# Side-chain changes in a minibinder against a Shewanella GGDEF domain

The site on this GGDEF domain-containing protein from Shewanella posed a problem of mixed chemistry. Small hydrophobic side chains lay among arginines, histidines, a lysine and an aspartate, so a binder had to cover nonpolar surface without leaving nearby charges unpaired. All structures and binding outcomes here came from computation rather than experiment.

Target sequence: MQKLASVDPLTGLYNRRQLTAVFEHCLVTHRRSEEQFGLLLLDVDHFKTINDRYGHDAGDLMLTHLASLMKVHSRHDDWAFRVGGEEFCLLVVRSNQQLLQQVAERLRQDIEQHPGQYNDQKISFTVSIGIAVWPEDGSTFASLYRQADRRLYQAKKDGRNTVVA

Starting 72-residue binder: MSLKEIISALHDLIDFLYALLKTAPEEEKKKIRKAIRIALAIIHVLKVIYDRRNGRFQGRFNPNVLRSYLEQ

Predicted structure:
């Protein structure tokens, strides 16, 4: 049984506990390189409204839809996580500020353009995304995550369905 | 060519297609966007296969995602 240690049972993504371990691995592997890595923190816009209107089974299906799109847009060395009820994280390795913004914006647009499906209904939703880049935005997990979280909050304040880096 | 290399090449193709969108005539943009969706659909399938072969539980196939890409 893997579910205790590493994996979110709804989405199949790694969980919050695994995020910390993977981050420490990224520190080790990037320490001696000229390459950076980044953290994209995502939140589903108006997720409560989806649940209220369509029911929790539909909301769950939208979360699995989101997880699949995140995996498509990650490279095979990148890591995708569910860190809260409607909160997700993508850890993008061997990247830079420009690539991170590109990945985030492509993912955001793809989510908006490709609704999830529950029974015979298409359910559109969007995400807000905050980006933080190691090491410029923080040298530790806590500081990097805090910066991404601030930018995610700003994305929501800016009207949602947007990326803040 | 390994699955890892094929997935990487598809991501490189997508990068190229997005660069083409910036300068393409409007008549060509629909075709380029369709090519991007097809590449994304292929990546979805290949990543499930890759993850399962490598013992990664993240390899869950989602037929609704595939349908969404191909029916746009």
């Amino acid at each position: 049984m893997q579910k205790l240690a590493s994996v979110d049972p709804l989405t199949g993504l790694y969980n919050r506990r695994q995020l910390t371990a993977v981050f420490e691995h990224c520190l080790v592997t990037h320490r001696r390189s000229e390459e950076q890595f980044g953290l994209l923190l995502l939140d589903v816009d108006h997720f409560k409204t989806i649940n209220d209107r369509y029911g929790h089974d539909a909301g769950d299906l939208m979360l699995t839809h989101l997880a699949s799109l995140m995996k498509v847009h990650s490279r095979h060395d990148d890591w995708a996580f569910r860190v809260g009820g409607e909160e997700f994280c993508l850890l993008v390795v061997r990247s830079n500020q420009q690539l991170l913004q590109q990945v985030a914006e492509r993912l955001r647009q793809d989510i908006e353009q490709h609704p999830g499906q529950y029974n015979d209904q298409k359910i559109s939703f969007t995400v807000s995304i905050g980006i933080a880049v190691w090491p410029e935005d923080g040298s530790t997990f806590a500081s990097l995550y805090r910066q991404a979280d601030r930018r995610l909050y700003q994305a929501k304040k800016d009207g949602r369905n947007t990326v803040v880096a | 060519m390994s699955l890892k290399e094929i997935i990487s090449a598809l991501h490189d193709l997508i990068d190229f297609l997005y660069a083409l969108l910036k300068t393409a005539p409007e008549e060509e943009k629909k075709k380029i966007r369709k090519a991007i969706r097809i590449a994304l659909a292929i990546i979805h399938v290949l990543k499930v296969i890759y993850d399962r072969r490598n013992g990664r539980f993240q390899g869950r196939f989602n037929p609704n995602v595939l349908r969404s890409y191909l029916e746009q």

The binder had three helices, with a loop between the second and third. Each mutant was built on the best design so far, the incumbent, and compared with it.

## The loop and its neighbours

The first mutant was F57->M/N62->L/S68->N. In the binder's loop, F57 had rested on target V7 and N62 had hydrogen-bonded to target S68, while the binder's own S68, in helix 3, lay against target H114. The short version for this mutant: predicted binding was much worse. No reliable complex emerged. Leucine could not have kept the asparagine's hydrogen bond, but the three effects were inseparable.

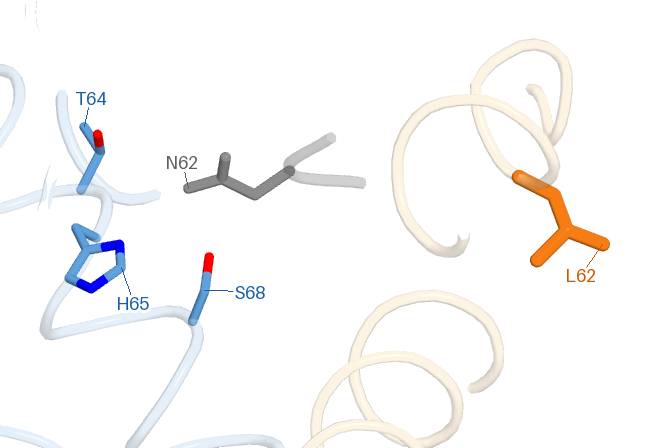
N62->L laid onto the earlier design's pose near target T64, H65 and S68, with the old side chain gray, the new one orange and target residues blue. Dashes in these pictures mark polar contacts in a single prediction; the description keeps to bonds found in a majority of the models.

R60->H replaced a loop arginine that had hydrogen-bonded to the backbone of target P9 and L10 and touched T11 and G12. What it did to predicted binding was weaken it. Histidine found no steady partner, probably for lack of reach. Binder R56 gained contacts with target D77 and D78, but binder F57 and Q58 left target V7 and Y14.

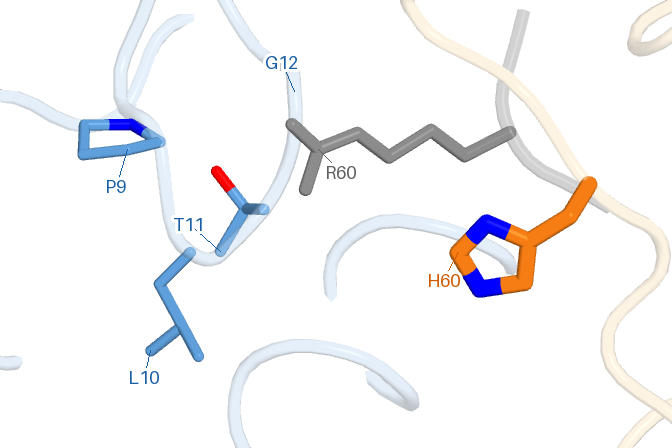
R60->H beside target P9, L10, T11 and G12.

In S8->E/F57->P/G59->V, only F57 had a steady partner beforehand, target V7. Due to these changes, the modelled interaction was reinforced, and the mutant became the incumbent. In helix 1, E8 formed a salt bridge with target R75 and a hydrogen bond to the H76 backbone, and binder D12 also paired with R75. In the loop, P57 touched target V7 and Y14, while V59 settled against target L13, A67, S68 and K71. Charge pairing, added packing and a stiffer loop could each have contributed.

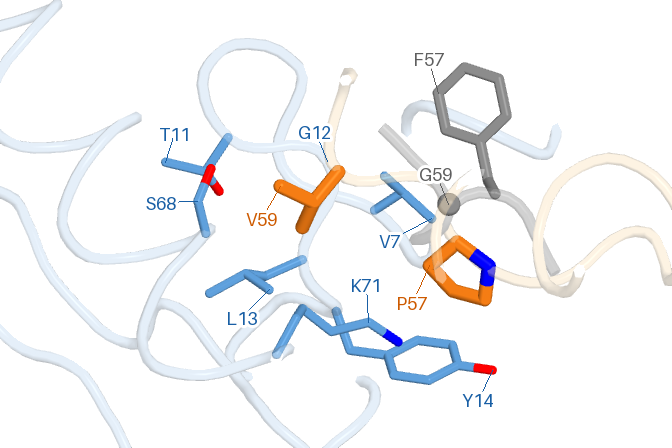
F57->P/G59->V with target V7, L13, Y14, S68 and K71 among the residues drawn.

## Helices 1 and 2 along target V72, R75 and R106

E8->G/D15->E/I43->M altered E8, paired with target R75; D15, which bridged target R75 and R106; and I43, which sat on target V72 from helix 2. As a result, predicted affinity fell sharply. M43 still touched V72, but G8 made no steady contact, E15 kept only R106, and binder D12 also lost R75. Stripping that arginine of its acidic partners was a plausible cause.

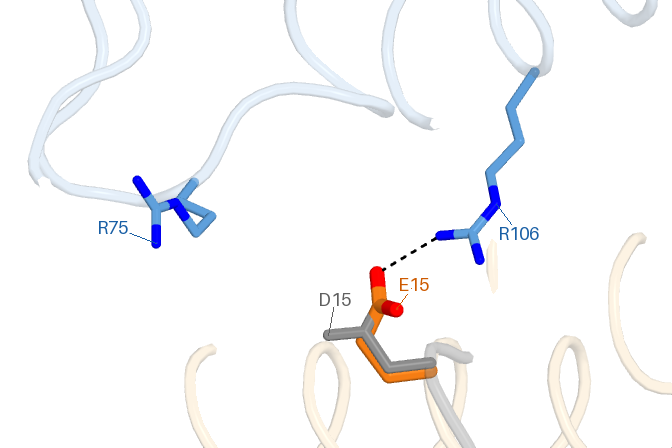
D15->E beside target R75 and R106.

D15->L changed only the aspartate between those two target arginines. Seemingly, this mutant's predicted affinity was far lower than the incumbent's. The binder no longer took up a dependable position. Leucine is close to aspartate in size but uncharged, which suggested that the arginines needed a carboxylate here.

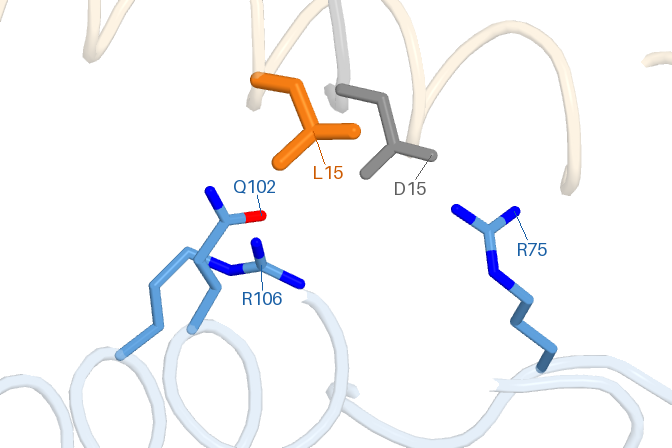
D15->L with target R75, Q102 and R106.

E8->W/D51->Y/R56->L replaced the binder's salt-bridge partners for target R75 and K71, respectively, and an arginine hydrogen-bonded to the target's H76 backbone. The short version: predicted binding was much weaker. The mutant's placement on the target was uncertain. Exchanging charged groups for bulky, neutral ones probably suited this polar region poorly, though no change was isolated.

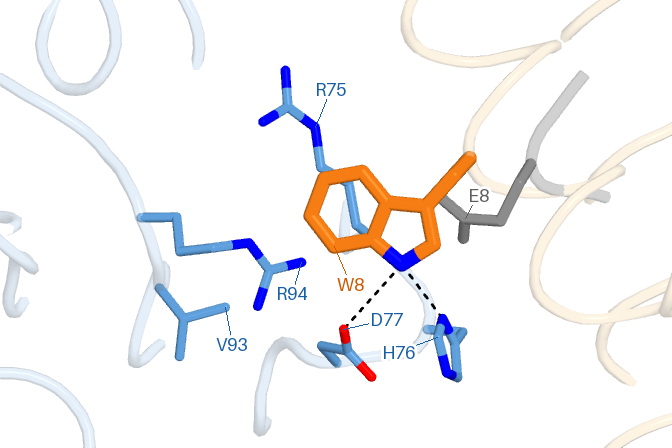
E8->W near target R75, H76, D77, V93 and R94.

## Helix 3 and the surrounding contacts

In I43->G/Y50->E/Y69->F, I43 had covered target V72 and Y50 had leaned on target H76. Binder Y69, in helix 3, had touched target L69 and H114 and hydrogen-bonded to D110. What the set did to computed binding was weaken it greatly, leaving no credible arrangement of the pair. Glycine removed hydrophobic cover and tends to loosen helices, glutamate removed a ring, and phenylalanine lacked the bonding hydroxyl. Any of these could have mattered.

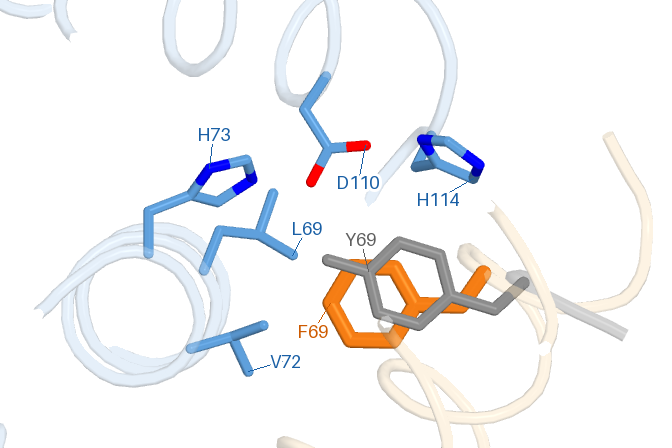
Y69->F laid onto the earlier design's pose near target L69, V72, H73, D110 and H114.

Q72->N shortened the binder's last residue, which had hydrogen-bonded to the backbone of target Q113. The predicted interaction was essentially undisturbed. Asparagine only grazed target H114, so the terminal hydrogen bond appeared to be worth little, as is common at a mobile chain end.

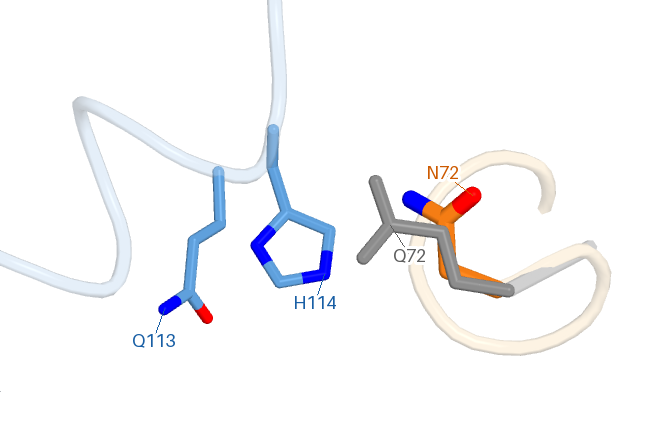
Q72->N beside target Q113 and H114.

K4->Y/V59->Q/S68->A changed a lysine hydrogen-bonded to target H76, the loop valine lying on target L13, A67, S68 and K71, and the binder serine beside target H114. With these changes, expected affinity held. Y4 and A68 stayed against their histidines. Q59 kept only K71, while binder N62 gained a hydrogen bond to target S68, perhaps in compensation. The incumbent was retained.

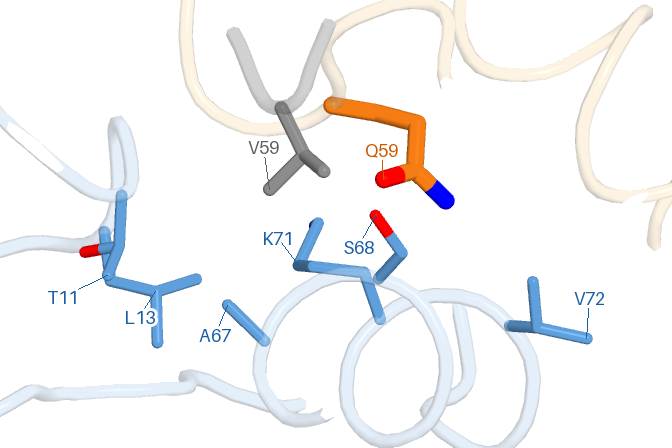
V59->Q with target T11, L13, A67, S68, K71 and V72.

## Helix 2 near target D110, and the periphery

L40->R replaced a helix 2 leucine that had rested on target V72. Seemingly, this mutant's predicted affinity was higher than the incumbent's, and it was carried forward. Arginine kept V72, touched target H73 and formed a salt bridge with D110. Its hydrocarbon stem probably did the leucine's job while its charged tip reached the acid beyond.

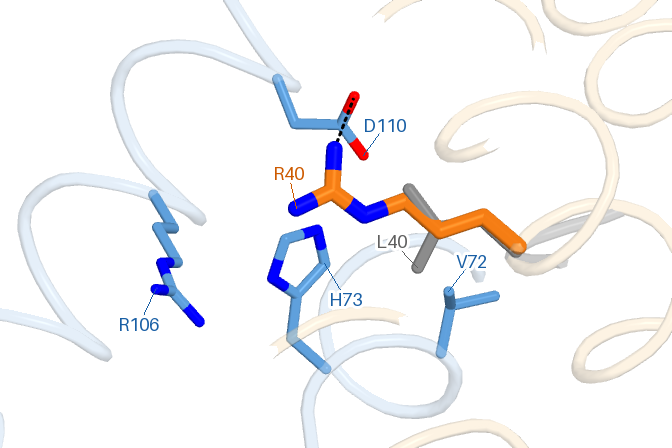
L40->R with target V72, H73, R106 and D110.

K22->E/K31->A/R53->E removed positive charge from helix 1 and 2 positions that had no steady target contact. The short version: computed binding stayed about the same. The replacements also stayed clear of the target, suggesting that charge away from the interface mattered little.

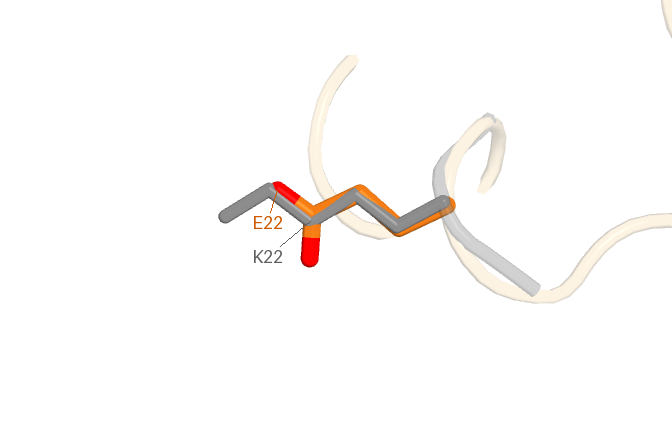
K22->E, with no target residue close enough to be drawn.

K4->R exchanged one base for another at the start of helix 1, where the lysine had touched target H76. What it did to modelled binding was leave it about as it was. Arginine kept the contact and made a hydrogen bond to H76, which was perhaps too exposed to water to be worth much.

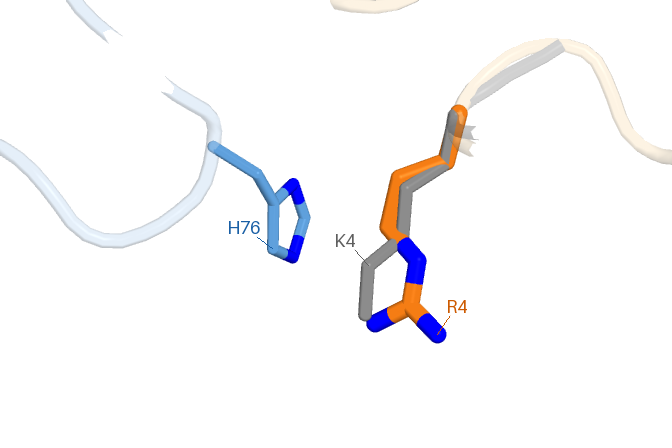
K4->R beside target H76.

In I42->A/Q58->S/N64->H, I42 in helix 2 had no steady contact, loop residue Q58 shared a backbone hydrogen bond with target G12, and N64 in helix 3 touched target Q117. Due to these changes, the computed interaction was reinforced, giving a new incumbent. A42 remained out of contact, S58 merely brushed target T11 and G12, and H64 stayed on Q117. Binder P57 gained a hydrogen bond from its backbone to target K71. The loop may have sat better, but the contacts did not clearly explain the gain.

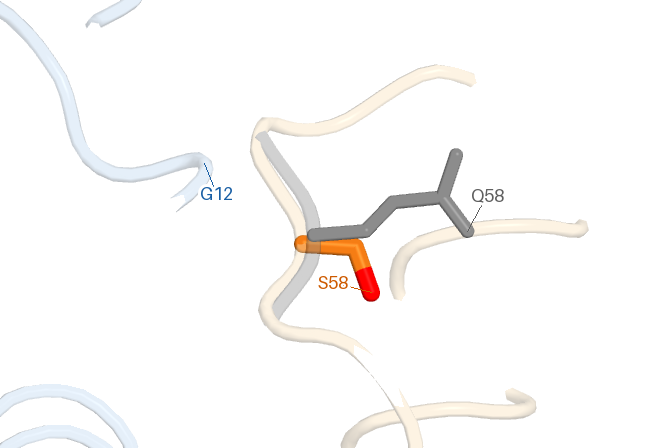
Q58->S beside target G12.

## Around target V72, H73 and H114

Y18->W/R40->Y/N62->Y involved Y18, which lay on target R106; R40, which spanned target V72 and D110; and N62, by then only skimming target H65 and S68. As a result of the three changes, predicted affinity decreased steeply. W18 kept R106 and Y62 hydrogen-bonded to target T64. Y40 touched V72 and H73 but lost the D110 salt bridge, and binder K47 came close to the like-charged target K71. Both electrostatic changes may have hurt, as may the added bulk.

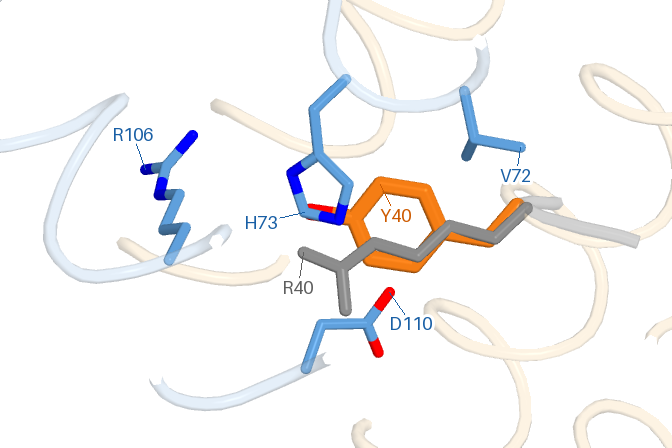
R40->Y with target V72, H73, R106 and D110.

E8->H/H11->T/I43->F replaced the glutamate on target R75 and H76, the isoleucine on target V72, and a helix 1 histidine that touched target H73 and R75 and hydrogen-bonded to the S74 backbone. This mutant's modelled affinity was seemingly far below the incumbent's, and no trustworthy binding mode was found. A lost charge, a shorter side chain at 11 and crowding at 43 were all possible reasons.

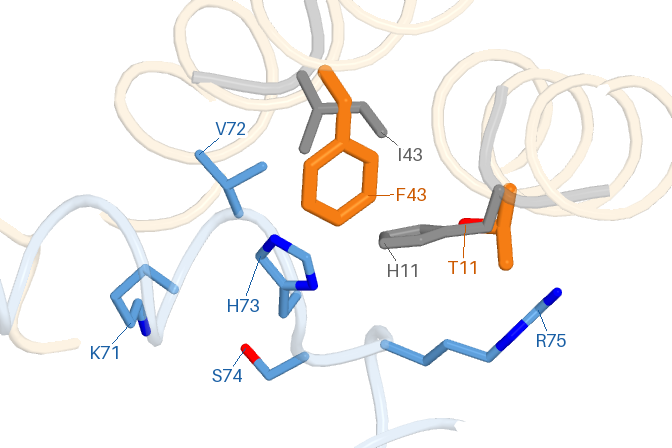
H11->T/I43->F laid onto the earlier design's pose near target K71, V72, H73, S74 and R75.

In R37->E/I43->L/R56->Y, R37 in helix 2 had made slight contact with target H114, I43 had covered target V72, and R56 had bonded to the target's H76 backbone. The short version: predicted binding was worse. L43 kept V72, but Y56 had no steady partner. E37 hydrogen-bonded to H114 while approaching the negative charge of target D110, so repulsion may have added to the loss at 56.

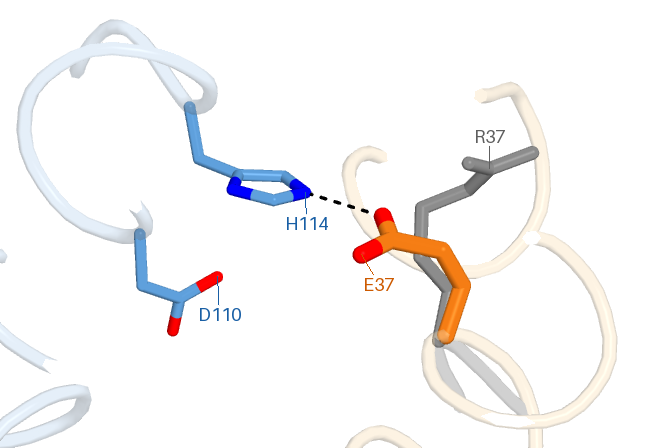
R37->E beside target D110 and H114.

Binder S68->N was then tried alone, at the serine against target H114. What it did to expected binding was leave it essentially unchanged. Asparagine kept H114 and added a hydrogen bond to the target's P115 backbone, apparently without net benefit. This suggested that the first mutant had suffered mainly from its loop changes, although the background differed.

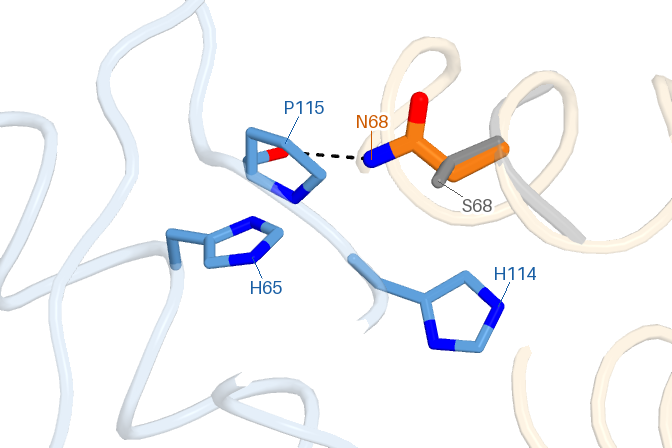
Binder S68->N with target H65, H114 and P115.

K4->R/R40->K/H64->F changed the residues touching target H76, target V72 and D110, and target Q117, respectively. The predicted interaction was largely undisturbed. Each replacement kept those partners, and K40 preserved the D110 salt bridge, consistent with either long, basic side chain serving there.

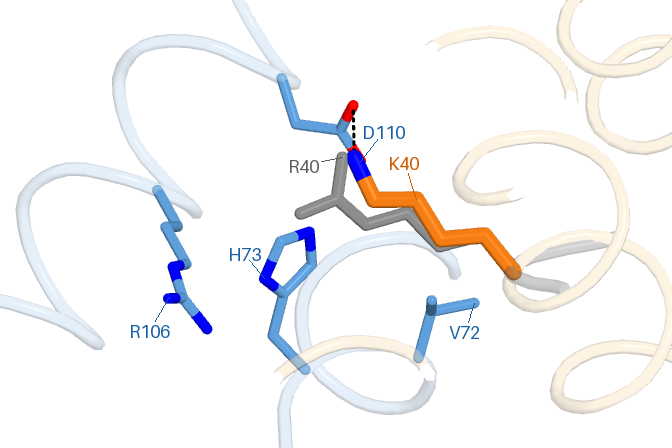
R40->K with target V72, H73, R106 and D110.

## The interface as a whole

The best design carried S8->E/L40->R/I42->A/F57->P/Q58->S/G59->V/N64->H. It was predicted to bind far better than the starting binder, with a confidently modelled interface.

Final sequence: MSLKEIIEALHDLIDFLYALLKTAPEEEKKKIRKAIRIARAAIHVLKVIYDRRNGRPSVRFNPHVLRSYLEQ

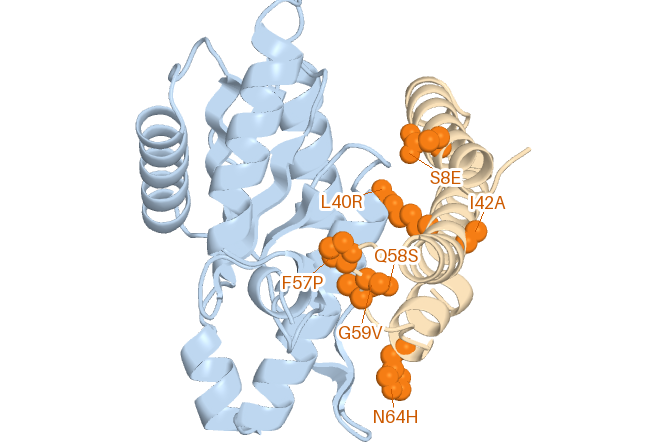
The whole final complex, with the target pale blue, the binder pale orange and the side chains that differ from the start shown as orange spheres.

The predictions favored acidic side chains facing the target's basic ones: binder E8, D12 and D15 around R75, D15 also on R106, and D51 on K71. The evidence was most direct for D15. At binder position 40 they favored a long, basic residue that could cross target V72 and pair with D110.

The preferred design also covered target V72 with I43, placed H11 against target H73 and R75, and bonded Y69 to target D110. Every mutant altering these binder residues fared worse in the predictions, but always with other changes present. In the loop, the favored combination was P57, S58 and V59, with arginine preferred to histidine at 60. Binder positions 4, 64, 68 and 72, and the non-contacting 22, 31 and 53, tolerated the alternatives tried.

The predictions argued against removing the acids facing target R75 and R106 and, less directly, against an acid near target D110 or aromatic replacements for salt-bridging residues. Extra hydrogen bonds at the rim brought no computed gain, whereas adding a complementary charge while keeping the existing packing did.